User: The target is a conserved protein of the DIM6/NTAB family, from Actinomycetes.

Target sequence: MTVGRVRPEERLRSVEVLREEFRRLMSRYFTGVTVVTSNDGEGKPHGLTCNSLTSVTLTPPTLLVCLNLCSGTLAAIRHSRGFVVNLLHDRARTTAKLFSSAAENRFRRVSWTSSPVLGLPWLDADAHSIAECRVTDTHVVGDHAIVYGEVTEVTMVEDTSCHPLLYGMRTFFDAPESVSATRKEDAVLANGHGSTG

Starting binder: MTYTFDELVDGYDDESAASLDAESAEELAEAAERYGPEWAIEQLLAAFEGDLSTGGEGQDPERVAYLASFALSPEHRERFKRRYREAR

Predicted complex (target, then binder):
Amino acid sequence: MTVGRVRPEERLRSVEVLREEFRRLMSRYFTGVTVVTSNDGEGKPHGLTCNSLTSVTLTPPTLLVCLNLCSGTLAAIRHSRGFVVNLLHDRARTTAKLFSSAAENRFRRVSWTSSPVLGLPWLDADAHSIAECRVTDTHVVGDHAIVYGEVTEVTMVEDTSCHPLLYGMRTFFDAPESVSATRKEDAVLANGHGSTG
Amino acid sequence: MTYTFDELVDGYDDESAASLDAESAEELAEAAERYGPEWAIEQLLAAFEGDLSTGGEGQDPERVAYLASFALSPEHRERFKRRYREAR
């Protein structure tokens, strides 16, 4: 029954209502989770958790991320002209929450190293896949910047028991129960206790 | 010398590390002029929320205060400070 949803003359709504409906719509778009990292002009590492990642083209390999203008990570990216996209595995929920907060000393609480080309923070322990990028352009929309990056290096974890961290309905998810039940061998390897059971 | 959040919003430390991002401060101020000061207050408050679906993260209060000092008139700074305290 579609008659009871909304009639045309009842669709007049405030910008606030549309903004909330849009936020709700986007929460239903399930994604992986990334921590975007870079260095500022003093060499201090910065990072933020986001899911505004999109593949743009393969020629040359190009992606984009969308960052709040208030972001210290955006400021670092503007200085270094580069960034790293660290796609988090499902055991890295704590890291995802850490980099979505204003907590202090965040880079002292995770394992990281320097990226191969640009020397930027590389979260090799928490990520299943990592891309290093050189900034090629930025574009401002309202309170956000779209940052385009040409990919300079990629690394992927070859462990088949390593699954991506998921985000949707404003919630982080572990590996789905059905995947875990179907992939017992992979689940055992993912736990690190798998050889013993 | 350290500054409180309210003092940073009022621009007392305009030479902090946040000055290294003058471009973002100018862009936010331009957006505030375009969309209005109430819109700007909402975006600055929303910057503290870690809502991944909008590309946001929980931002450093000192950095948000610095950007507020550029984007908001003195009248709107007071409103922003009140709203920040109420949201804590």
């Amino acid at each position: 029954m579609t008659v009871g949803r909304v009639r045309p003359e009842e669709r007049l709504r405030s910008v606030e209502v549309l903004r909330e409906e849009f936020r709700r719509l986007m929460s239903r778009y399930f994604t992986g989770v990334t921590v975007v990292t870079s260095n500022d002009g003093e060499g201090k590492p910065h990072g933020l958790t986001c899911n505004s990642l999109t593949s743009v083209t393969l020629t040359p390999p190009t992606l984009l991320v969308c960052l709040n203008l208030c972001s210290g990570t955006l400021a670092a990216i503007r200085h270094s002209r580069g960034f790293v996209v660290n796609l988090l595995h499902d055991r890295a929920r704590t890291t995802a929450k850490l980099f979505s907060s204003a907590a202090e000393n965040r880079f002292r609480r995770v394992s990281w190293t320097s990226s191969p080309v640009l020397g930027l923070p590389w979260l090799d322990a928490d990520a299943h896949s990592i891309a290093e990028c050189r900034v090629t352009d930025t574009h401002v929309v309202g309170d956000h910047a779209i940052v385009y990056g040409e990919v300079t290096e990629v690394t992927m974890v070859e462990d088949t028991s390593c699954h991506p961290l998921l985000y949707g309905m404003r919630t982080f998810f572990d590996a789905p129960e059905s995947v875990s039940a179907t992939r017992k061998e992979d689940a055992v390897l993912a736990n690190g206790h798998g050889s013993t059971g | 010398m350290t500054y409180t959040f309210d003092e940073l919003v009022d621009g007392y430390d305009d030479e902090s590390a946040a000055s290294l991002d003058a471009e973002s401060a100018e862009e936010l101020a331009e957006a505030a002029e375009r969309y209005g000061p109430e819109w700007a207050i909402e975006q600055l408050l929303a910057a503290f929320e870690g809502d991944l679906s909008t590309g946001g993260e929980g931002q450093d209060p000192e950095r948000v205060a610095y950007l507020a000092s550029f984007a908001l008139s003195p009248e709107h700074r007071e409103r922003f400070k009140r709203r920040y305290r109420e949201a804590r």

Reply: All structures and binding outcomes here are computed predictions, not measurements.

User: What happens when the binder takes Q43N and E57Y?

Reply: This mutant is predicted to bind worse. In the starting binder, Q43 on helix 3 rests against target D143, while loop residue E57 touches target L48 and hydrogen-bonds to target S71. The changes shorten one side chain and make the other aromatic, but the mutant cannot be placed reliably, so its contacts are unknown. The start remains the baseline.

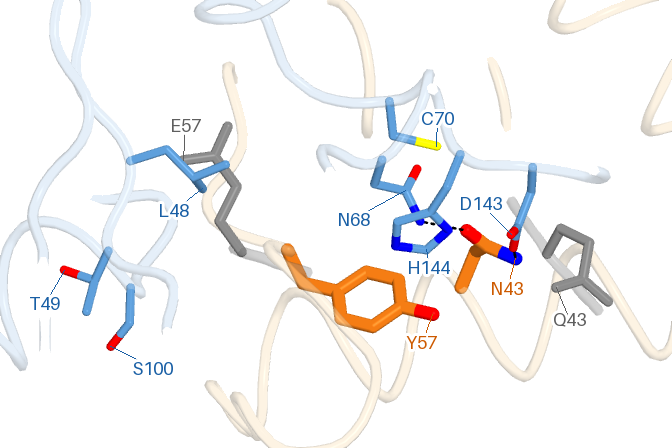
Binder changes E57Y and Q43N near target L48, S100 and D143, with old side chains gray, new ones orange and target residues blue. Throughout, dashed lines are the polar contacts of just the one model drawn; only those that persist from model to model count as bonds in the text.

User: What about A31M with Q59R?

Reply: The pair is expected to reduce affinity sharply. Binder A31 on helix 2 grazes target G142, and loop residue Q59 lies against target C70 and S71. Both replacements are longer and may crowd these spots, though there is no dependable model of the complex to confirm it.

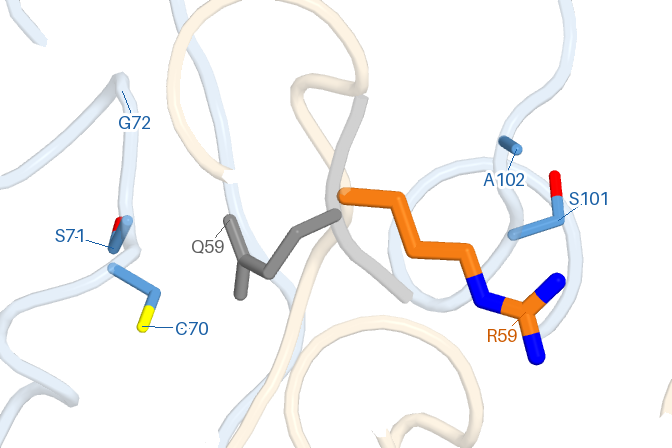
Binder change Q59R beside target C70, S71 and G72.

User: And S24N with E42M?

Reply: Together they are predicted to be deleterious. Binder S24 on helix 2 only brushes target L69, L74 and R78, as E42 on helix 3 does target R19. The mutant's placement is uncertain, and such faint contacts explain little.

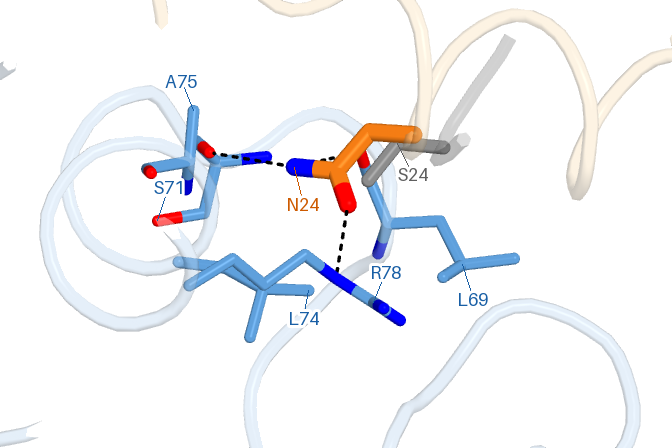
Binder change S24N with target L69, L74 and R78.

User: How do E42N and D51E fare?

Reply: Predicted binding is worse. The binder's loop residue D51 forms salt bridges with target R23 and R170. Glutamate keeps the charge but reaches farther, which could spoil that geometry, while E42N removes a negative charge near target R19. No convincing bound arrangement emerges, and either change could be responsible.

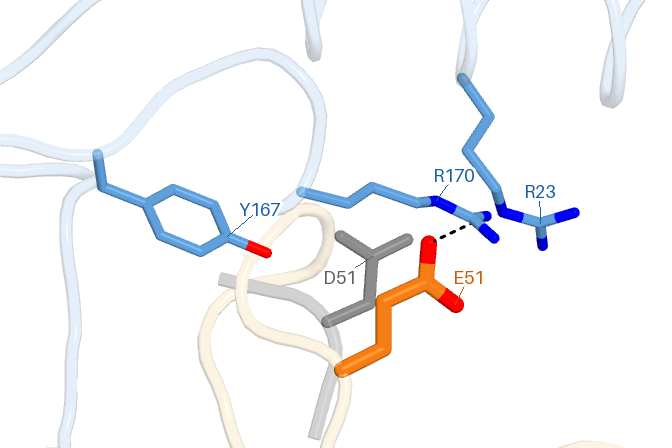
Binder change D51E among target R23, Y167 and R170.

User: What do A31V and E57H do?

Reply: They are predicted to be strongly deleterious. Valine adds a branched side chain beside target G142, and histidine puts a ring where glutamate meets target L48 and S71. Space may be limited at either site, but the new contacts cannot be established.

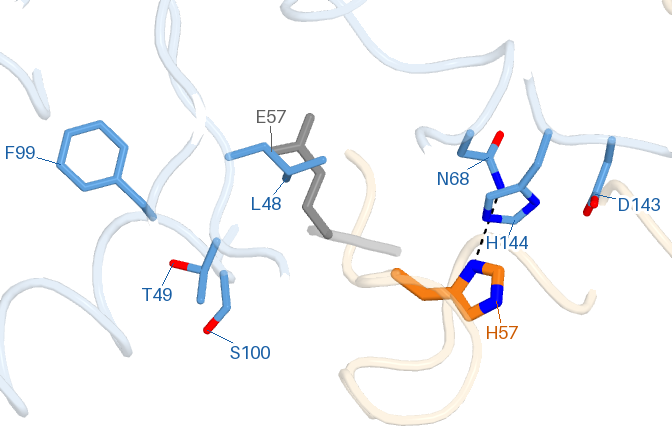
Binder change E57H near target L48, T49 and S100.

User: What about E27K with L67F?

Reply: This mutant is predicted to bind better and becomes the baseline. On binder helix 2, K27 gives up the glutamate's salt bridge to target R78 but still leans on target V140. On helix 4, L67 touches only target C70, whereas F67 also reaches target L69. Binder L28 gains contact with target D143 too. The ring's broader nonpolar coverage plausibly helps, although the two changes are not tested separately.

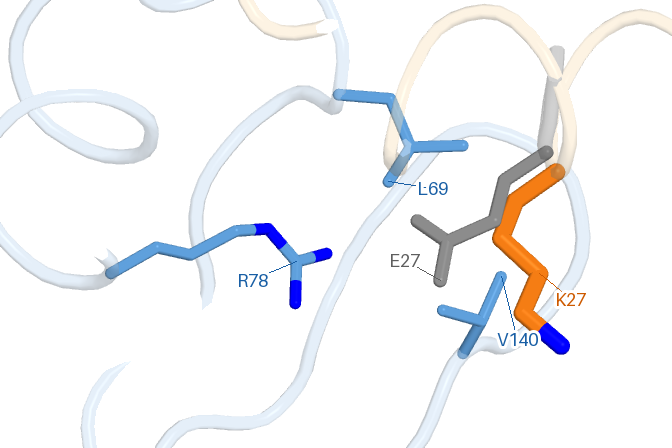
Binder change E27K with target L69, R78 and V140.

User: How does that baseline respond to D21W and K27R?

Reply: Affinity is expected to fall steeply. In the baseline, loop residue D21 touches target A75 and forms a salt bridge with target R78, a pairing tryptophan cannot make. K27R keeps its charge but brings a broader tip to the site by target V140. The lost acid is a reasonable suspect, though the mutant's binding mode is unresolved.

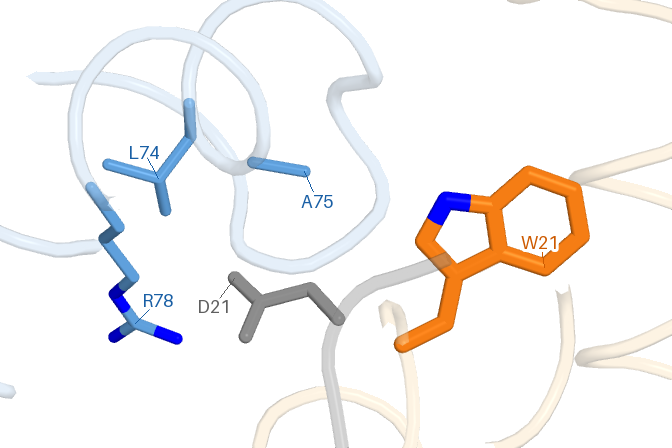
Binder change D21W beside target L74, A75 and R78.

User: And S19M with F67L?

Reply: The modelled interface deteriorates greatly. Back as leucine, binder residue 67 keeps target C70 but loses target L69. Binder L28 also parts from target L69 and D143, and binder D51 loses its salt bridge to target R23. Loop position 19 makes no lasting contact as either residue, which points toward the missing ring without proving it.

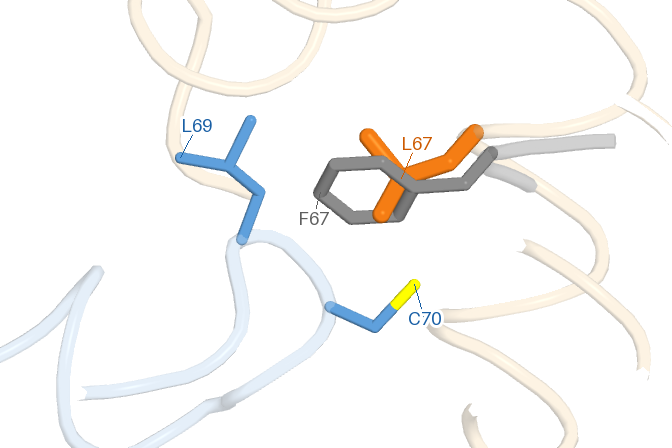
Binder change F67L next to target L69 and C70.

User: What comes of E42D and E57A?

Reply: They are expected to enhance affinity, and both join the baseline. Binder A57 keeps the contact with target L48 and adds target S100. D42 skims target R19, where the previous baseline's E42 has no steady contact, while binder Q59 loses touch with target C70. A small residue may fit position 57 best, consistent with the poorer tyrosine and histidine mutants, but each comparison includes a second change.

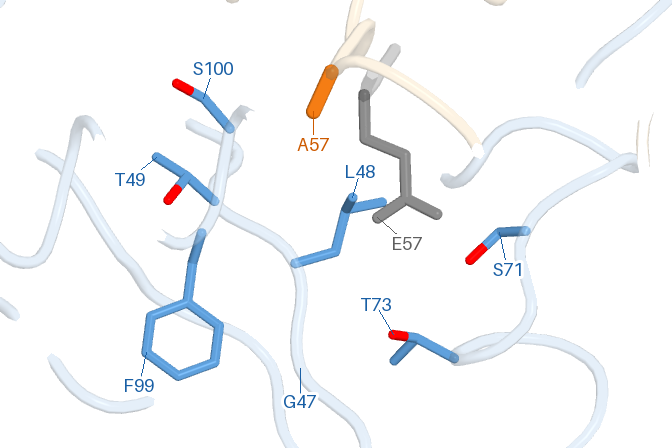
Binder change E57A among target L48, S71 and S100.

User: What about L44K with G55V?

Reply: The mutant is predicted to bind far worse. Binder L44 on helix 3 just reaches target C70, and loop residue G55 lightly meets target C66, N68 and H144. Valine could crowd that site or strain the loop, and lysine puts a charge in a formerly nonpolar position. Both ideas are inferences, as the mutant has no trustworthy placement.

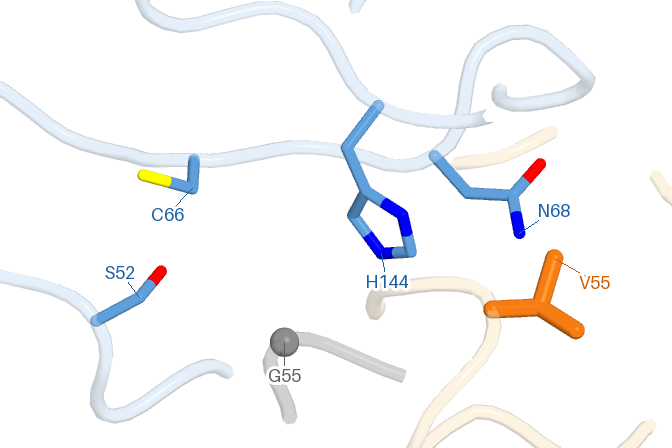
Binder change G55V, laid onto the earlier design's pose, near target C66, N68 and H144.

User: How about A47N and F67L?

Reply: A large loss of affinity is predicted. Binder A47 on helix 3 has marginal contact with target N68, and asparagine adds polar bulk there. F67L again removes the ring that covers target L69 and C70. The new contacts are unclear, but both mutants that restore leucine fare badly, suggesting the ring matters.

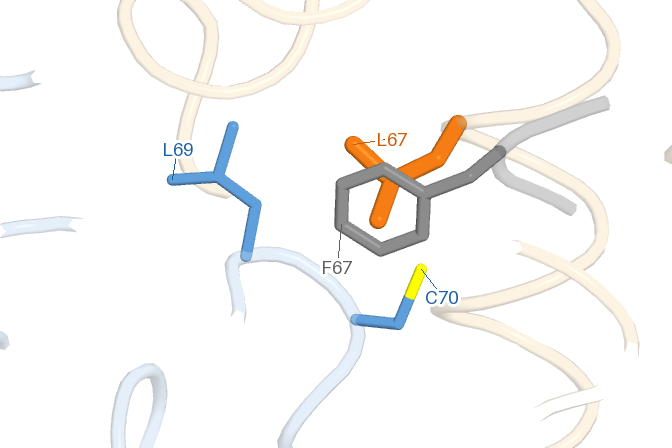
Binder change F67L with target L69 and C70.

User: What follows from E23D and R63D?

Reply: The modelled interface deteriorates severely. On binder helix 2, E23 lies along target R78 and forms a salt bridge with it, while the shorter D23 holds no steady contact. On helix 4, R63 hydrogen-bonds to the backbone of target C70 and rests on target S71 and G72, whereas D63 merely grazes C70 and G72. Aspartate seems too short at both sites, and it cannot donate arginine's hydrogen bond.

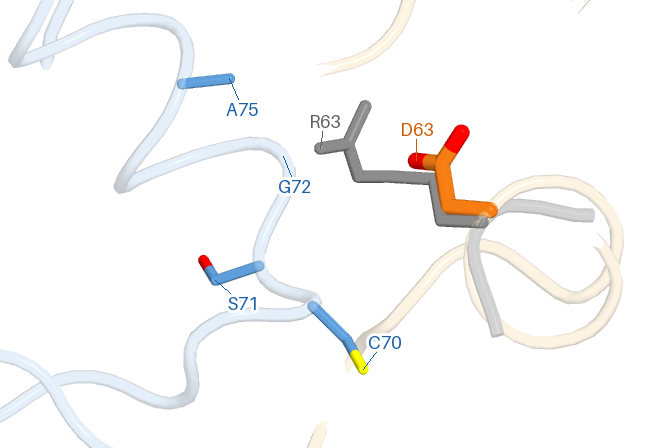
Binder change R63D beside target C70, S71 and G72.

User: And D21V with G55Y?

Reply: This combination is predicted to be highly deleterious. Valine cannot keep binder D21's salt bridge to target R78, and tyrosine demands far more room than glycine near target C66 and H144. The complex is too uncertain to inspect, but the result echoes the earlier replacements at both positions.

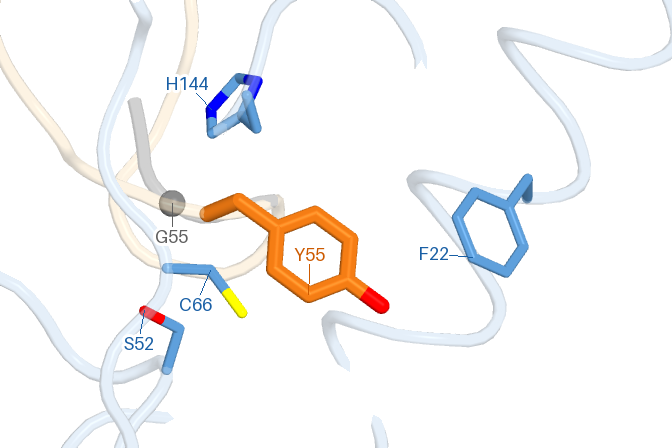
Binder change G55Y near target F22, S52, C66 and H144.

User: What do Q43A and D60N do?

Reply: They are predicted to be beneficial and are carried into the baseline. Binder A43 sits against target D143, as the glutamine does, and loop residue N60 keeps the aspartate's glancing contact with target A102. One change trims a side chain to helix-favoring alanine and the other removes a charge, but the contacts do not explain the gain.

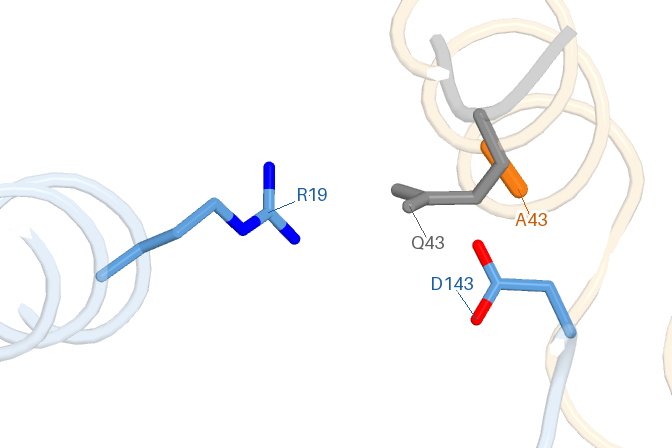
Binder change Q43A with target R19 and D143.

User: What about L44F with S53N?

Reply: The pair is predicted to be about neutral, so the baseline stands. Binder F44 settles more fully against target C70 than leucine does, and loop residue N53 adds target Y167 to serine's contact with target M26. New hydrogen bonds link binder S24 to the backbone of target L69, and binder D51 and the L52 backbone to target Y167. However, binder F67 loses target L69, which may offset these gains.

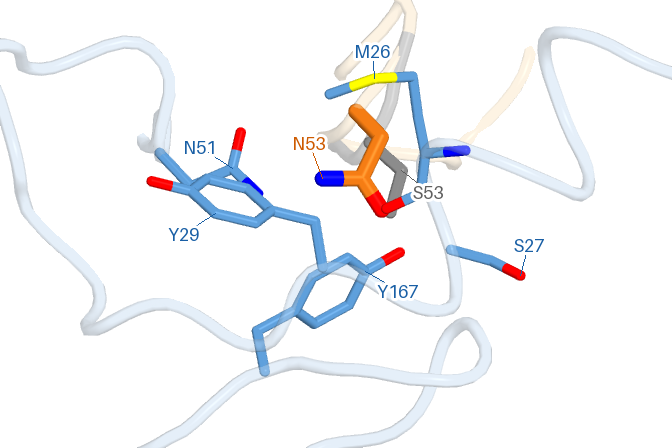
Binder change S53N near target M26, N51 and Y167.

User: Which design is best overall?

Reply: It carries E27K, E42D, Q43A, E57A, D60N and L67F, and is predicted to bind far better than the start, with a confidently modelled interface.

Final binder: MTYTFDELVDGYDDESAASLDAESAEKLAEAAERYGPEWAIDALLAAFEGDLSTGGAGQNPERVAYFASFALSPEHRERFKRRYREAR

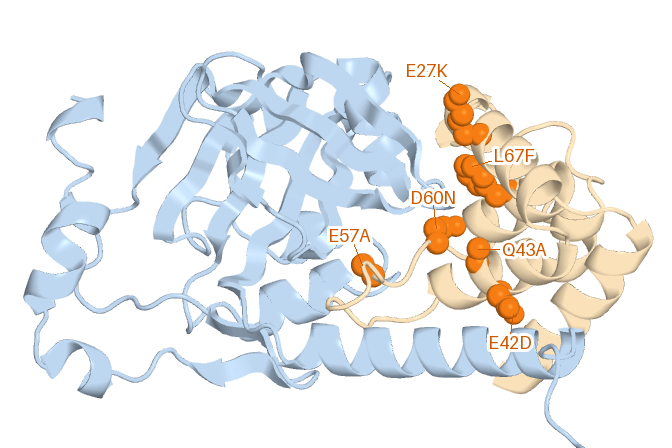
The whole final complex, with the target pale blue, the binder pale orange and side chains that differ from the start as orange spheres.

User: What does this target want from a binder?

Reply: The predictions favor acidic side chains facing the target's arginines: binder D21 and E23 at target R78, D42 at R19, E49 at R23, and D51 at R23 and R170. Position 27 can do without its acid, with lysine resting on target V140.

They also favor an aromatic F67 over target L69 and C70, alongside a long hydrogen-bond donor, R63, reaching the C70 backbone. Binder L28, A31, W39 and A43 supply largely nonpolar surface around target G142 and D143. In the binder's loop, hydrophobic L52 meets target T49, Y167 and F172, and Q59 meets target N68 and S71. Small residues appear to suit the stretch between them, where G55 makes a backbone hydrogen bond to target H144 and A57 fits against target L48 and S100.

The predictions argue against bulk at binder positions 31, 55 and 57, removing the acid at 21, shortening 23 or 63, and returning 67 to leucine. Because every mutant pairs two changes, these preferences for single positions remain inferences.